Client: The target is an SMI1/KNR4 family protein from Streptomyces, possibly a single domain.

Target sequence: MTFPGDFRELSDAYGAITINEHLYLLHPSGNSEGSLGEKIEGDIALWKDLDEEDLPTVGTAPGELLPISGAITGESVFLHVPVSSSERWRVGVYQSDCAEYVEYDMTFTDWLLAYLRGEDVTVCRDMRPALPFYTRR

Starting nanobody, numbered sequentially: QVQLVESGGGLVQAGGSLRLSCAASGSISSFHVMGWYRQAPGKQRELVAAIILNIEINYADSVKGRFTLSRDNAKNTVYLQMNSLKPEDTAVYYCNVNSPLSYWGQGTQVTVSS

A model of the two together, with the target as the first chain:
């Protein structure tokens, strides 16, 4: 499966990490629990079985949502596979408690920076923590 | 697609202990997050503790050092050991699983009397 360069560089450099005690990023290399690719393929199968009507198709093909990460509060983070060579990868976020999907016209790195700055780039509705959802300092 | 069975709540004196458990079954992703939230009357639901990939455990600041989250991988079960309980820990405690959708338990009442 194919990833954008910025996502691959981050994933290769850091492995499995938790950011802001909230967002987690998966490791592409195999370990005792399997590879990132195997875990993504399993999640795609589960998403297809669920057939969520408020979510574009989950998968690896152009125009599909590639599940790459999530947050402990239940957000799923996707990379939107470009539909043509003239388009770039985008970030999508789904929150199943609200049945809401939002797509951000950002590279993964730009999305992550916005997240770390406390910008509203996740779907956080009635399940929002009493304290700020992201680390805002 | 995912069923959650919670147990272990109840009434306890301040300074006491309780152990909550939550067993998850059904169509569960090989990558999933399990944990506990709590909600007191008139308050927002807040994260208490969560475990990611059986490796990282994240605790709310208010419970660090007092609460311990653990997981039994063979049973897809998490346990929340709550020690040195305070009246401000009184809340309904909810088990949560993200796999890949978010699933919630029915909630179990914990009441800490002074």
């Amino acid at each position: 499966m194919t990833f954008p360069g910025d996502f691959r560089e981050l994933s290769d450099a850091y492995g499995a990490i938790t950011i802001n005690e909230h967002l987690y990023l998966l490791h592409p290399s195999g370990n005792s629990e399997g590879s990132l690719g195997e875990k993504i393929e399993g999640d795609i199968a589960l998403w297809k079985d669920l057939d969520e009507e408020d979510l574009p198709t989950v998968g690896t093909a152009p125009g599909e949502l590639l599940p790459i990460s999530g947050a402990i509060t239940g957000e799923s983070v996707f990379l939107h596979v470009p539909v043509s060579s003239s388009e770039r990868w985008r970030v999508g976020v789904y929150q199943s408690d609200c049945a809401e999907y939002v797509e951000y016209d950002m590279t993964f790195t730009d999305w992550l920076l916005a997240y770390l700055r406390g910008e509203d780039v996740t779907v956080c509705r009635d399940m929002r923590p009493a304290l700020p959802f992201y680390t805002r300092r | 697609q995912v069923q959650l069975v919670e147990s272990g709540g109840g009434l306890v004196q301040a300074g006491g202990s309780l152990r909550l458990s939550c067993a998850a079954s059904g169509s569960i992703s090989s990558f999933h997050v399990m944990g506990w939230y709590r909600q007191a009357p008139g308050k927002q639901r807040e994260l208490v503790a969560a475990i990611i990939l059986n490796i990282e455990i994240n605790y709310a600041d208010s419970v660090k050092g007092r609460f311990t989250l653990s997981r039994d991988n063979a049973k897809n079960t998490v346990y929340l050991q709550m020690n040195s309980l305070k009246p401000e820990d009184t809340a309904v405690y909810y088990c949560n699983v993200n796999s890949p959708l978010s699933y919630w338990g029915q909630g179990t009442q914990v009441t800490v009397s002074s």

Where is the site?

Consultant: It spans the target's helical D43, L46, W47 and L50, strand residue Y24, and loops bearing T18, E21, I72 and S96. All structures and binding outcomes here are computed, not measured. Each step mutates the parent, the best design so far.

Client: First comes V33->F + E56->N + S102->T. V33 touches target Y24 and I72, E56 touches T18, and S102's backbone hydrogen-bonds to S96. Should I worry about binding?

Consultant: Yes, it is predicted to worsen. No reliable pose emerges, and no single mutation can be blamed.

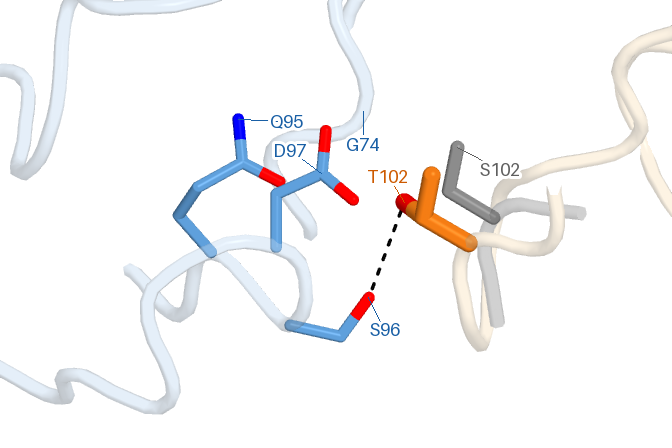
S102->T near target S96 and D97, with old side chains gray, new ones orange and target residues blue. In every panel, a dashed line is a polar contact in that particular model; the discussion ignores those that don't recur across predictions.

Client: In CDR3, P100 rests against target L46, W47 and L50. Is P100->Y better, worse or a tie?

Consultant: Far worse, by prediction, with no trustworthy pose. Tyrosine may be too bulky against that helix, and it gives up proline's backbone constraint.

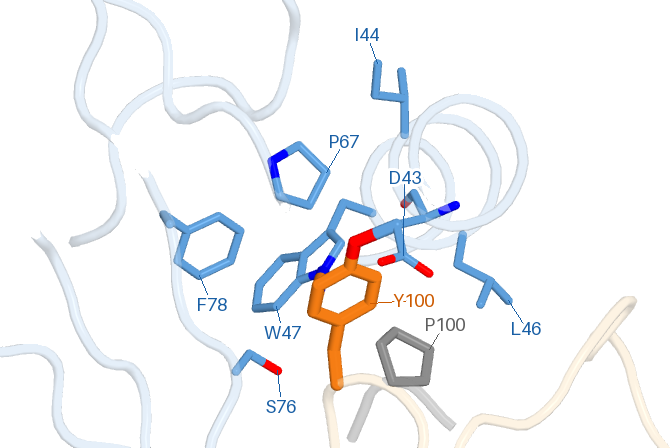
P100->Y near target D43, L46 and W47.

Client: I28 grazes target L46, S29 hydrogen-bonds to D43, and L101 contacts W47, L50, E52 and S96. Would binding stay the same with I28->E + S29->T + L101->D?

Consultant: No, it is expected to fall sharply. The pose is uncertain, but added negative charge plausibly suits this acidic, partly hydrophobic surface poorly.

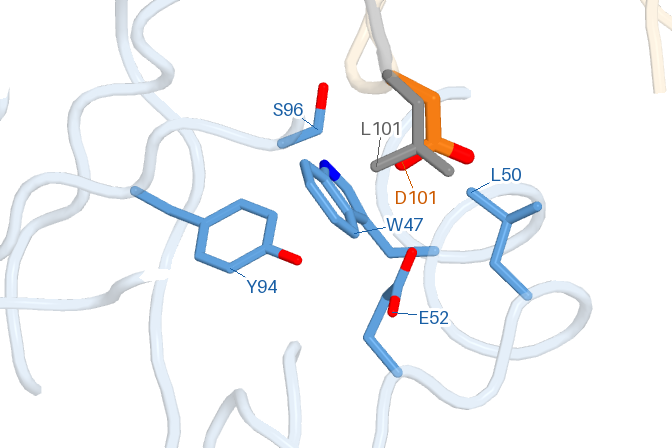
L101->D overlaid on the parent's pose, near target W47, L50 and E52.

Client: N98 in CDR3 hydrogen-bonds to target I72's backbone and touches G74. What does N98->I do to the interaction?

Consultant: It tightens the modelled interaction and joins the parent. I98 lies against target I72, suggesting that hydrophobic contact outweighs the hydrogen bond here. The binder also repositions: its H32 gains target Y24 and bonds to D43, while its S29 lets go of D43.

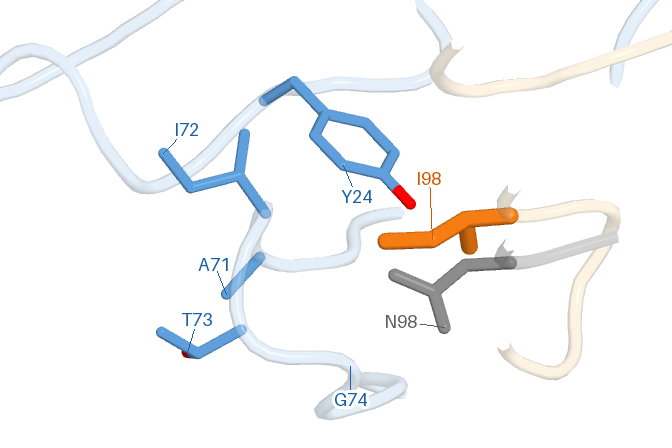
N98->I near target I72, T73 and G74.

Client: In CDR2, I52 contacts target T18, Y24 and I72, while N58 brushes E21. How does I52->Y + N58->D stack up against the parent?

Consultant: Behind it, in predicted binding. In a shifted pose, Y52 keeps target Y24 and I72 but loses T18, and D58 has no lasting contact. Either the larger ring or the new acid could be responsible.

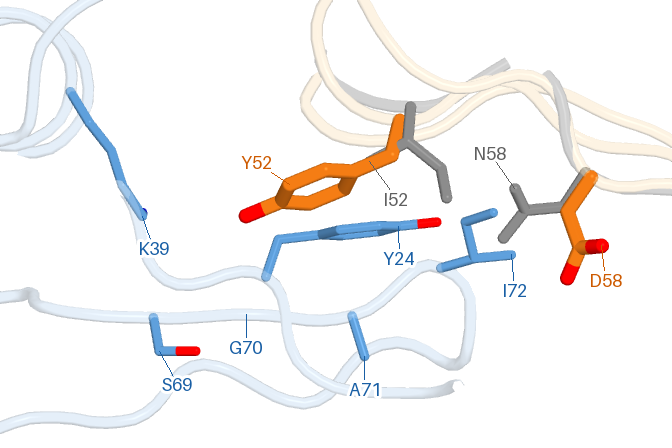
I52->Y + N58->D near target Y24 and I72, with the parent overlaid on the new pose.

Client: In CDR1, H32 hydrogen-bonds to target Y24 and D43 and touches L26, while V33 meets Y24. Could H32->L + V33->H wreck binding?

Consultant: Yes, a large loss is predicted. L32 disengages, and H33 meets target I72 instead of Y24. Leucine cannot replace histidine's hydrogen bonds, a likely cost, though neither mutation is isolated.

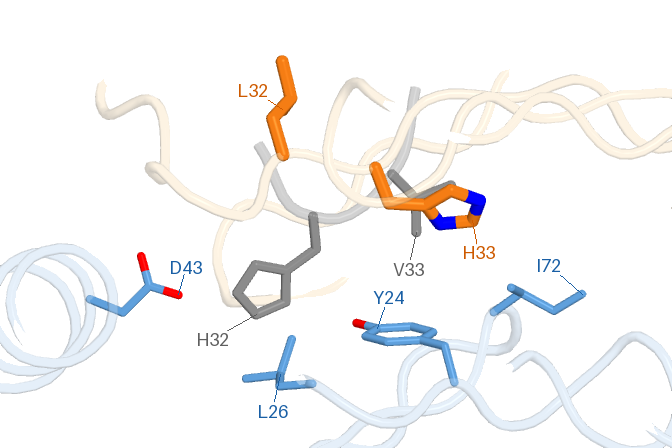
H32->L + V33->H near target Y24, L26, D43 and I72.

Client: I52 still touches target T18, Y24 and I72, and P100 touches L46, W47 and L50. Tag I52->L + P100->W as better, worse or a tie.

Consultant: Much worse, as computed, and without a dependable pose. Tryptophan may crowd the helix as tyrosine seemed to, but the leucine could contribute too.

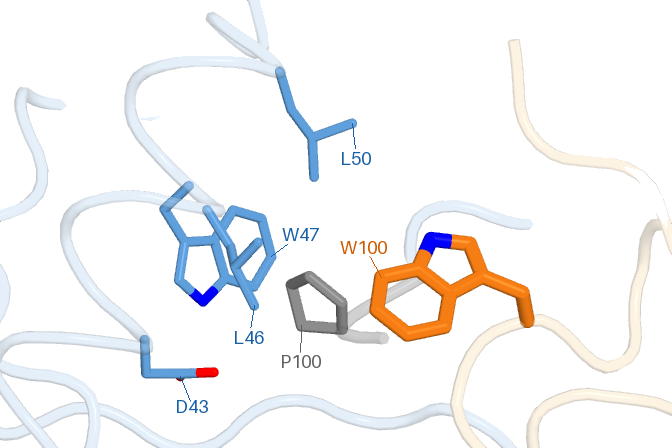
P100->W overlaid on the parent's pose, near target L46, W47 and L50.

Client: L53 in CDR2 lies against target I17, Y24 and L26, and L101 against W47 and L50. Would L53->N + L101->R leave binding unchanged?

Consultant: No, predicted binding increases, and both mutations carry forward. R101 keeps those contacts, reaches target S96 and forms a salt bridge with E52. N53 makes no stable contact. As the pose moves, binder N58 bonds to target E21's backbone and H32 releases Y24 and D43. Arginine's long stem and charged tip seem well matched here, although the pair shares the credit.

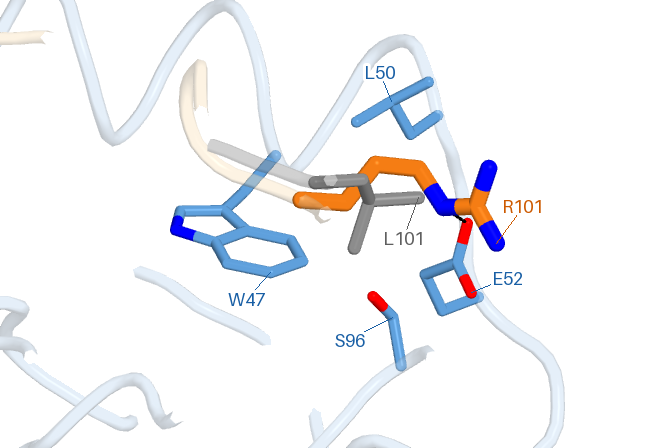
L101->R near target W47, L50, E52 and S96.

Client: Besides N58's bond to target E21, P100 contacts L46, W47 and L50, and S102 bonds to S96 and D97. Say what N58->D + P100->F + S102->G does.

Consultant: It greatly loosens the predicted interaction, leaving no credible pose. Another aromatic at binder position 100 is suspect, as are an acid near target E21 and the loss of serine's hydroxyl.

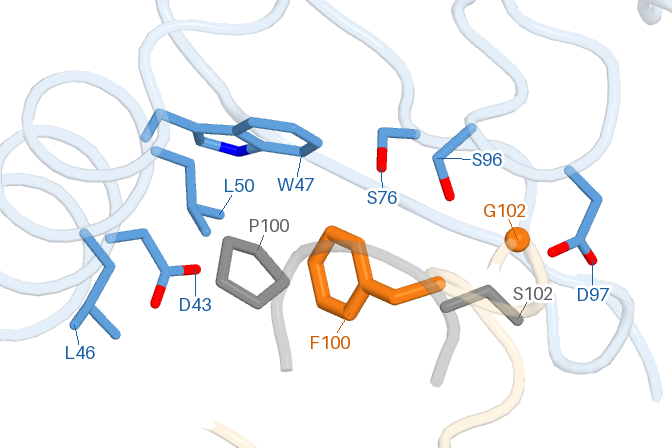
P100->F + S102->G overlaid on the parent's pose, near target L46, W47, S96 and D97.

Client: S99 in CDR3 has no consistent target contact. How does S99->L compare with the parent?

Consultant: Far behind, according to the prediction. No convincing pose forms, and the contacts do not explain why.

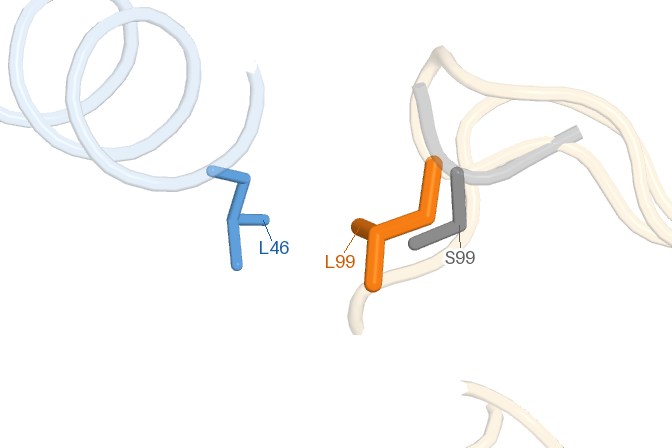
S99->L overlaid on the parent's pose, near target L46.

Client: E56 in CDR2 bonds to target T18 and touches T135, N58 bonds to E21, and P100 contacts L46, W47 and L50. Is E56->N + N58->L + P100->G cause for worry?

Consultant: Yes, binding is expected to weaken. In an altered pose, N56 bonds to target T18 and A16's backbone, L58 touches E21 without bonding, and G100 only skims the helix. Losing proline's packing and N58's bond may outweigh the gains.

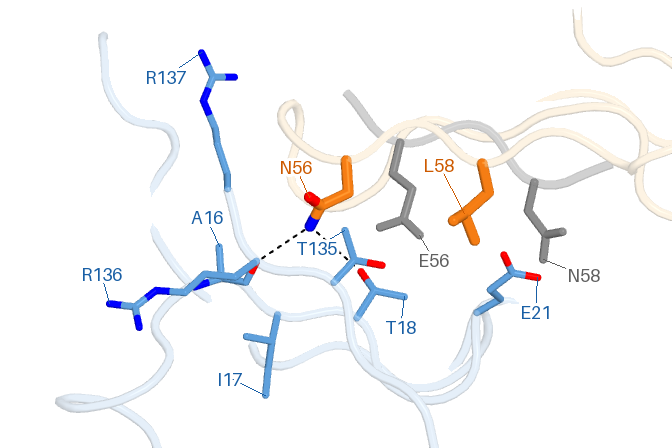
E56->N + N58->L near target A16, T18 and E21.

Client: I28 skims target L46, N53 has no regular partner, and E56 holds T18. Better, worse or a tie for I28->M + N53->D + E56->N?

Consultant: Far worse, in the model. The binder shifts, M28 loses contact, and N56 switches to target R137. D53 bonds to target Y24 and forms a salt bridge with K39, but sits near the like-charged D43. Binder D61 also approaches target E21, so repulsion may offset the new bonds.

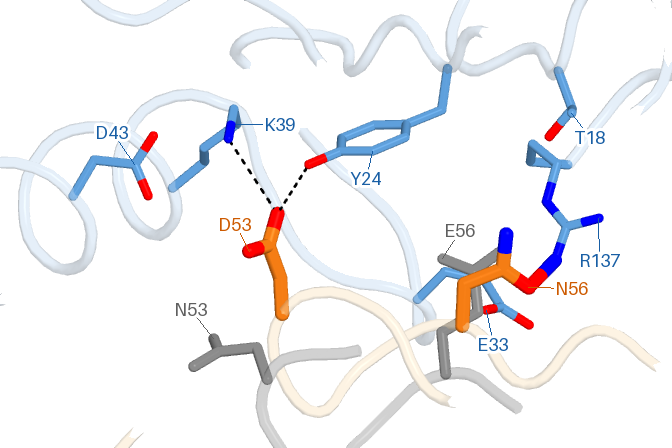
E56->N + N53->D near target T18, K39, D43 and R137, with the parent overlaid on the new pose.

Client: I52 now sits against target Y24 and I72. If I52->L were the only difference, would binding hold?

Consultant: No, the predicted drop is large. L52 keeps target Y24 but loses I72, while binder V33 loses Y24 and R101 packs less against W47 and E52. Leucine is the same size, so isoleucine's branching near the backbone probably matters.

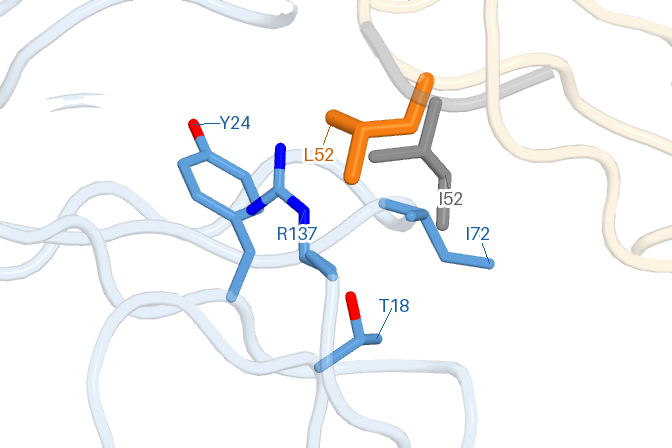
I52->L near target T18, Y24 and I72.

Client: With I52 on target Y24 and I72, and P100 on L46, W47 and L50, what does I52->L + P100->G do?

Consultant: It loosens the computed interaction, though less than I52->L alone. L52 again loses target I72, and G100 makes only glancing contacts. Glycine's flexibility may let the binder resettle, with I98 moving to target T73 and R101 bonding to L50's backbone.

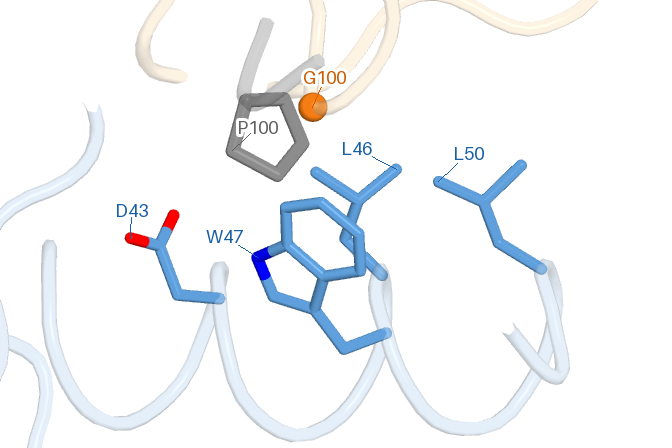
P100->G near target D43, L46, W47 and L50.

Client: N58 touches target E21 and bonds to its backbone. Where does N58->D stand against the parent?

Consultant: Far behind in predicted binding. The pose shifts and D58 hardly reaches target E21. Aspartate lacks asparagine's hydrogen-bond donor and would repel glutamate, which fits the losses in both earlier steps containing it.

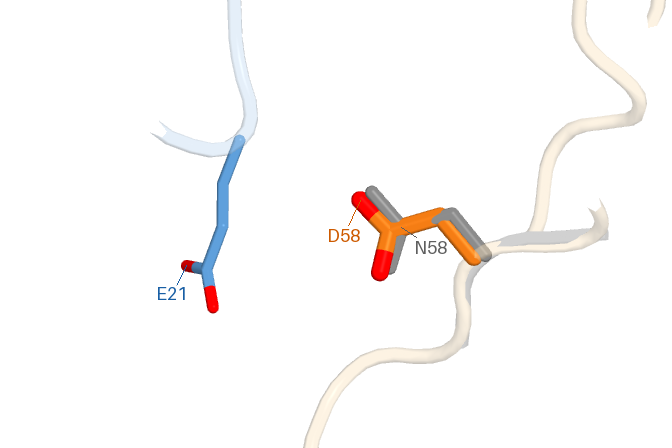
N58->D near target E21, with the parent overlaid on the new pose.

Client: M34 in CDR1 and S99 have no persistent target contacts, and Y103 in CDR3 grazes target L50. Should I fear for binding with M34->I + S99->F + Y103->W?

Consultant: No, it is predicted to improve, and all are kept. F99 settles on target L46 and W103 on L50, while I34 stays off the interface. With the pose adjusted, binder S30's backbone bonds to target K39 and H32 regains Y24. Covering the helix's leucines may help, but leucine alone at position 99 fared badly, so hydrophobicity is not enough, and no mutation earns sole credit.

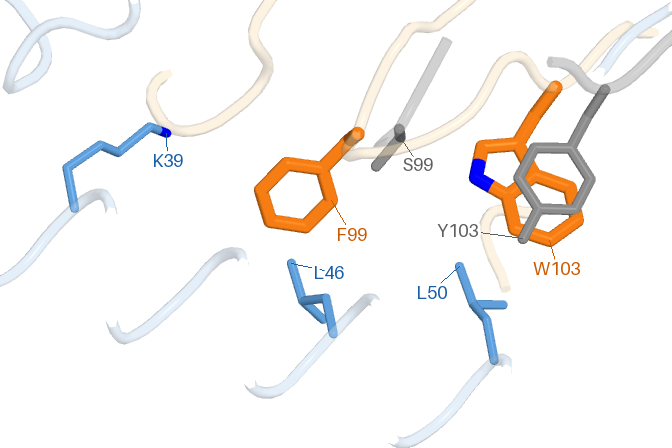
Y103->W + S99->F near target K39, L46 and L50.

Client: Which design is best overall?

Consultant: That last variant, combining M34->I + L53->N + N98->I + S99->F + L101->R + Y103->W. Its predicted binding is far better than the start's, with a confidently modelled interface.

Final sequence: QVQLVESGGGLVQAGGSLRLSCAASGSISSFHVIGWYRQAPGKQRELVAAIINNIEINYADSVKGRFTLSRDNAKNTVYLQMNSLKPEDTAVYYCNVIFPRSWWGQGTQVTVSS

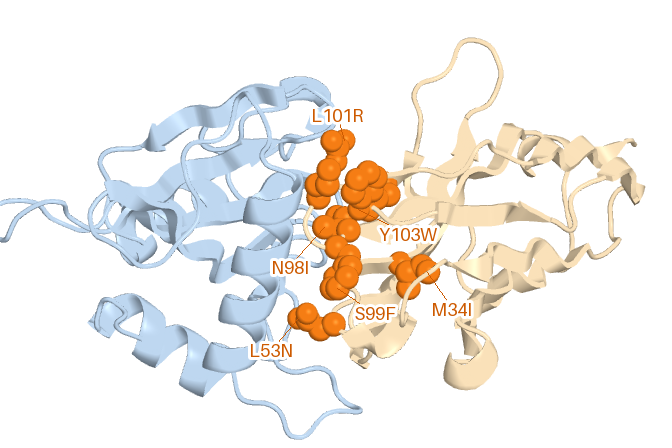
The final complex, with the target pale blue, the binder pale orange and side chains that differ from the start as orange spheres.

Client: What does this target want from a binder?

Consultant: The predictions favor hydrophobic contact around target Y24 and I72, supplied by binder V33, I52 and I98, with isoleucine's shape preferred at 52. Along target L46, W47 and L50, they favor a compact P100 with aromatic F99 and W103 nearby, plus a long, positive R101 reaching E52. Polar support comes from binder H32 at target Y24 and D43, E56 at T18, and S102 and W104 at D97. Only N98->I improves the prediction as a lone mutation, so the other gains are best treated as packages.

The predictions argue against leucine at binder positions 52 or 99, aromatics at 100, and aspartate at 58. Less certainly, they disfavor glycine at 100, replacing H32, and new acids near target D43 or E52.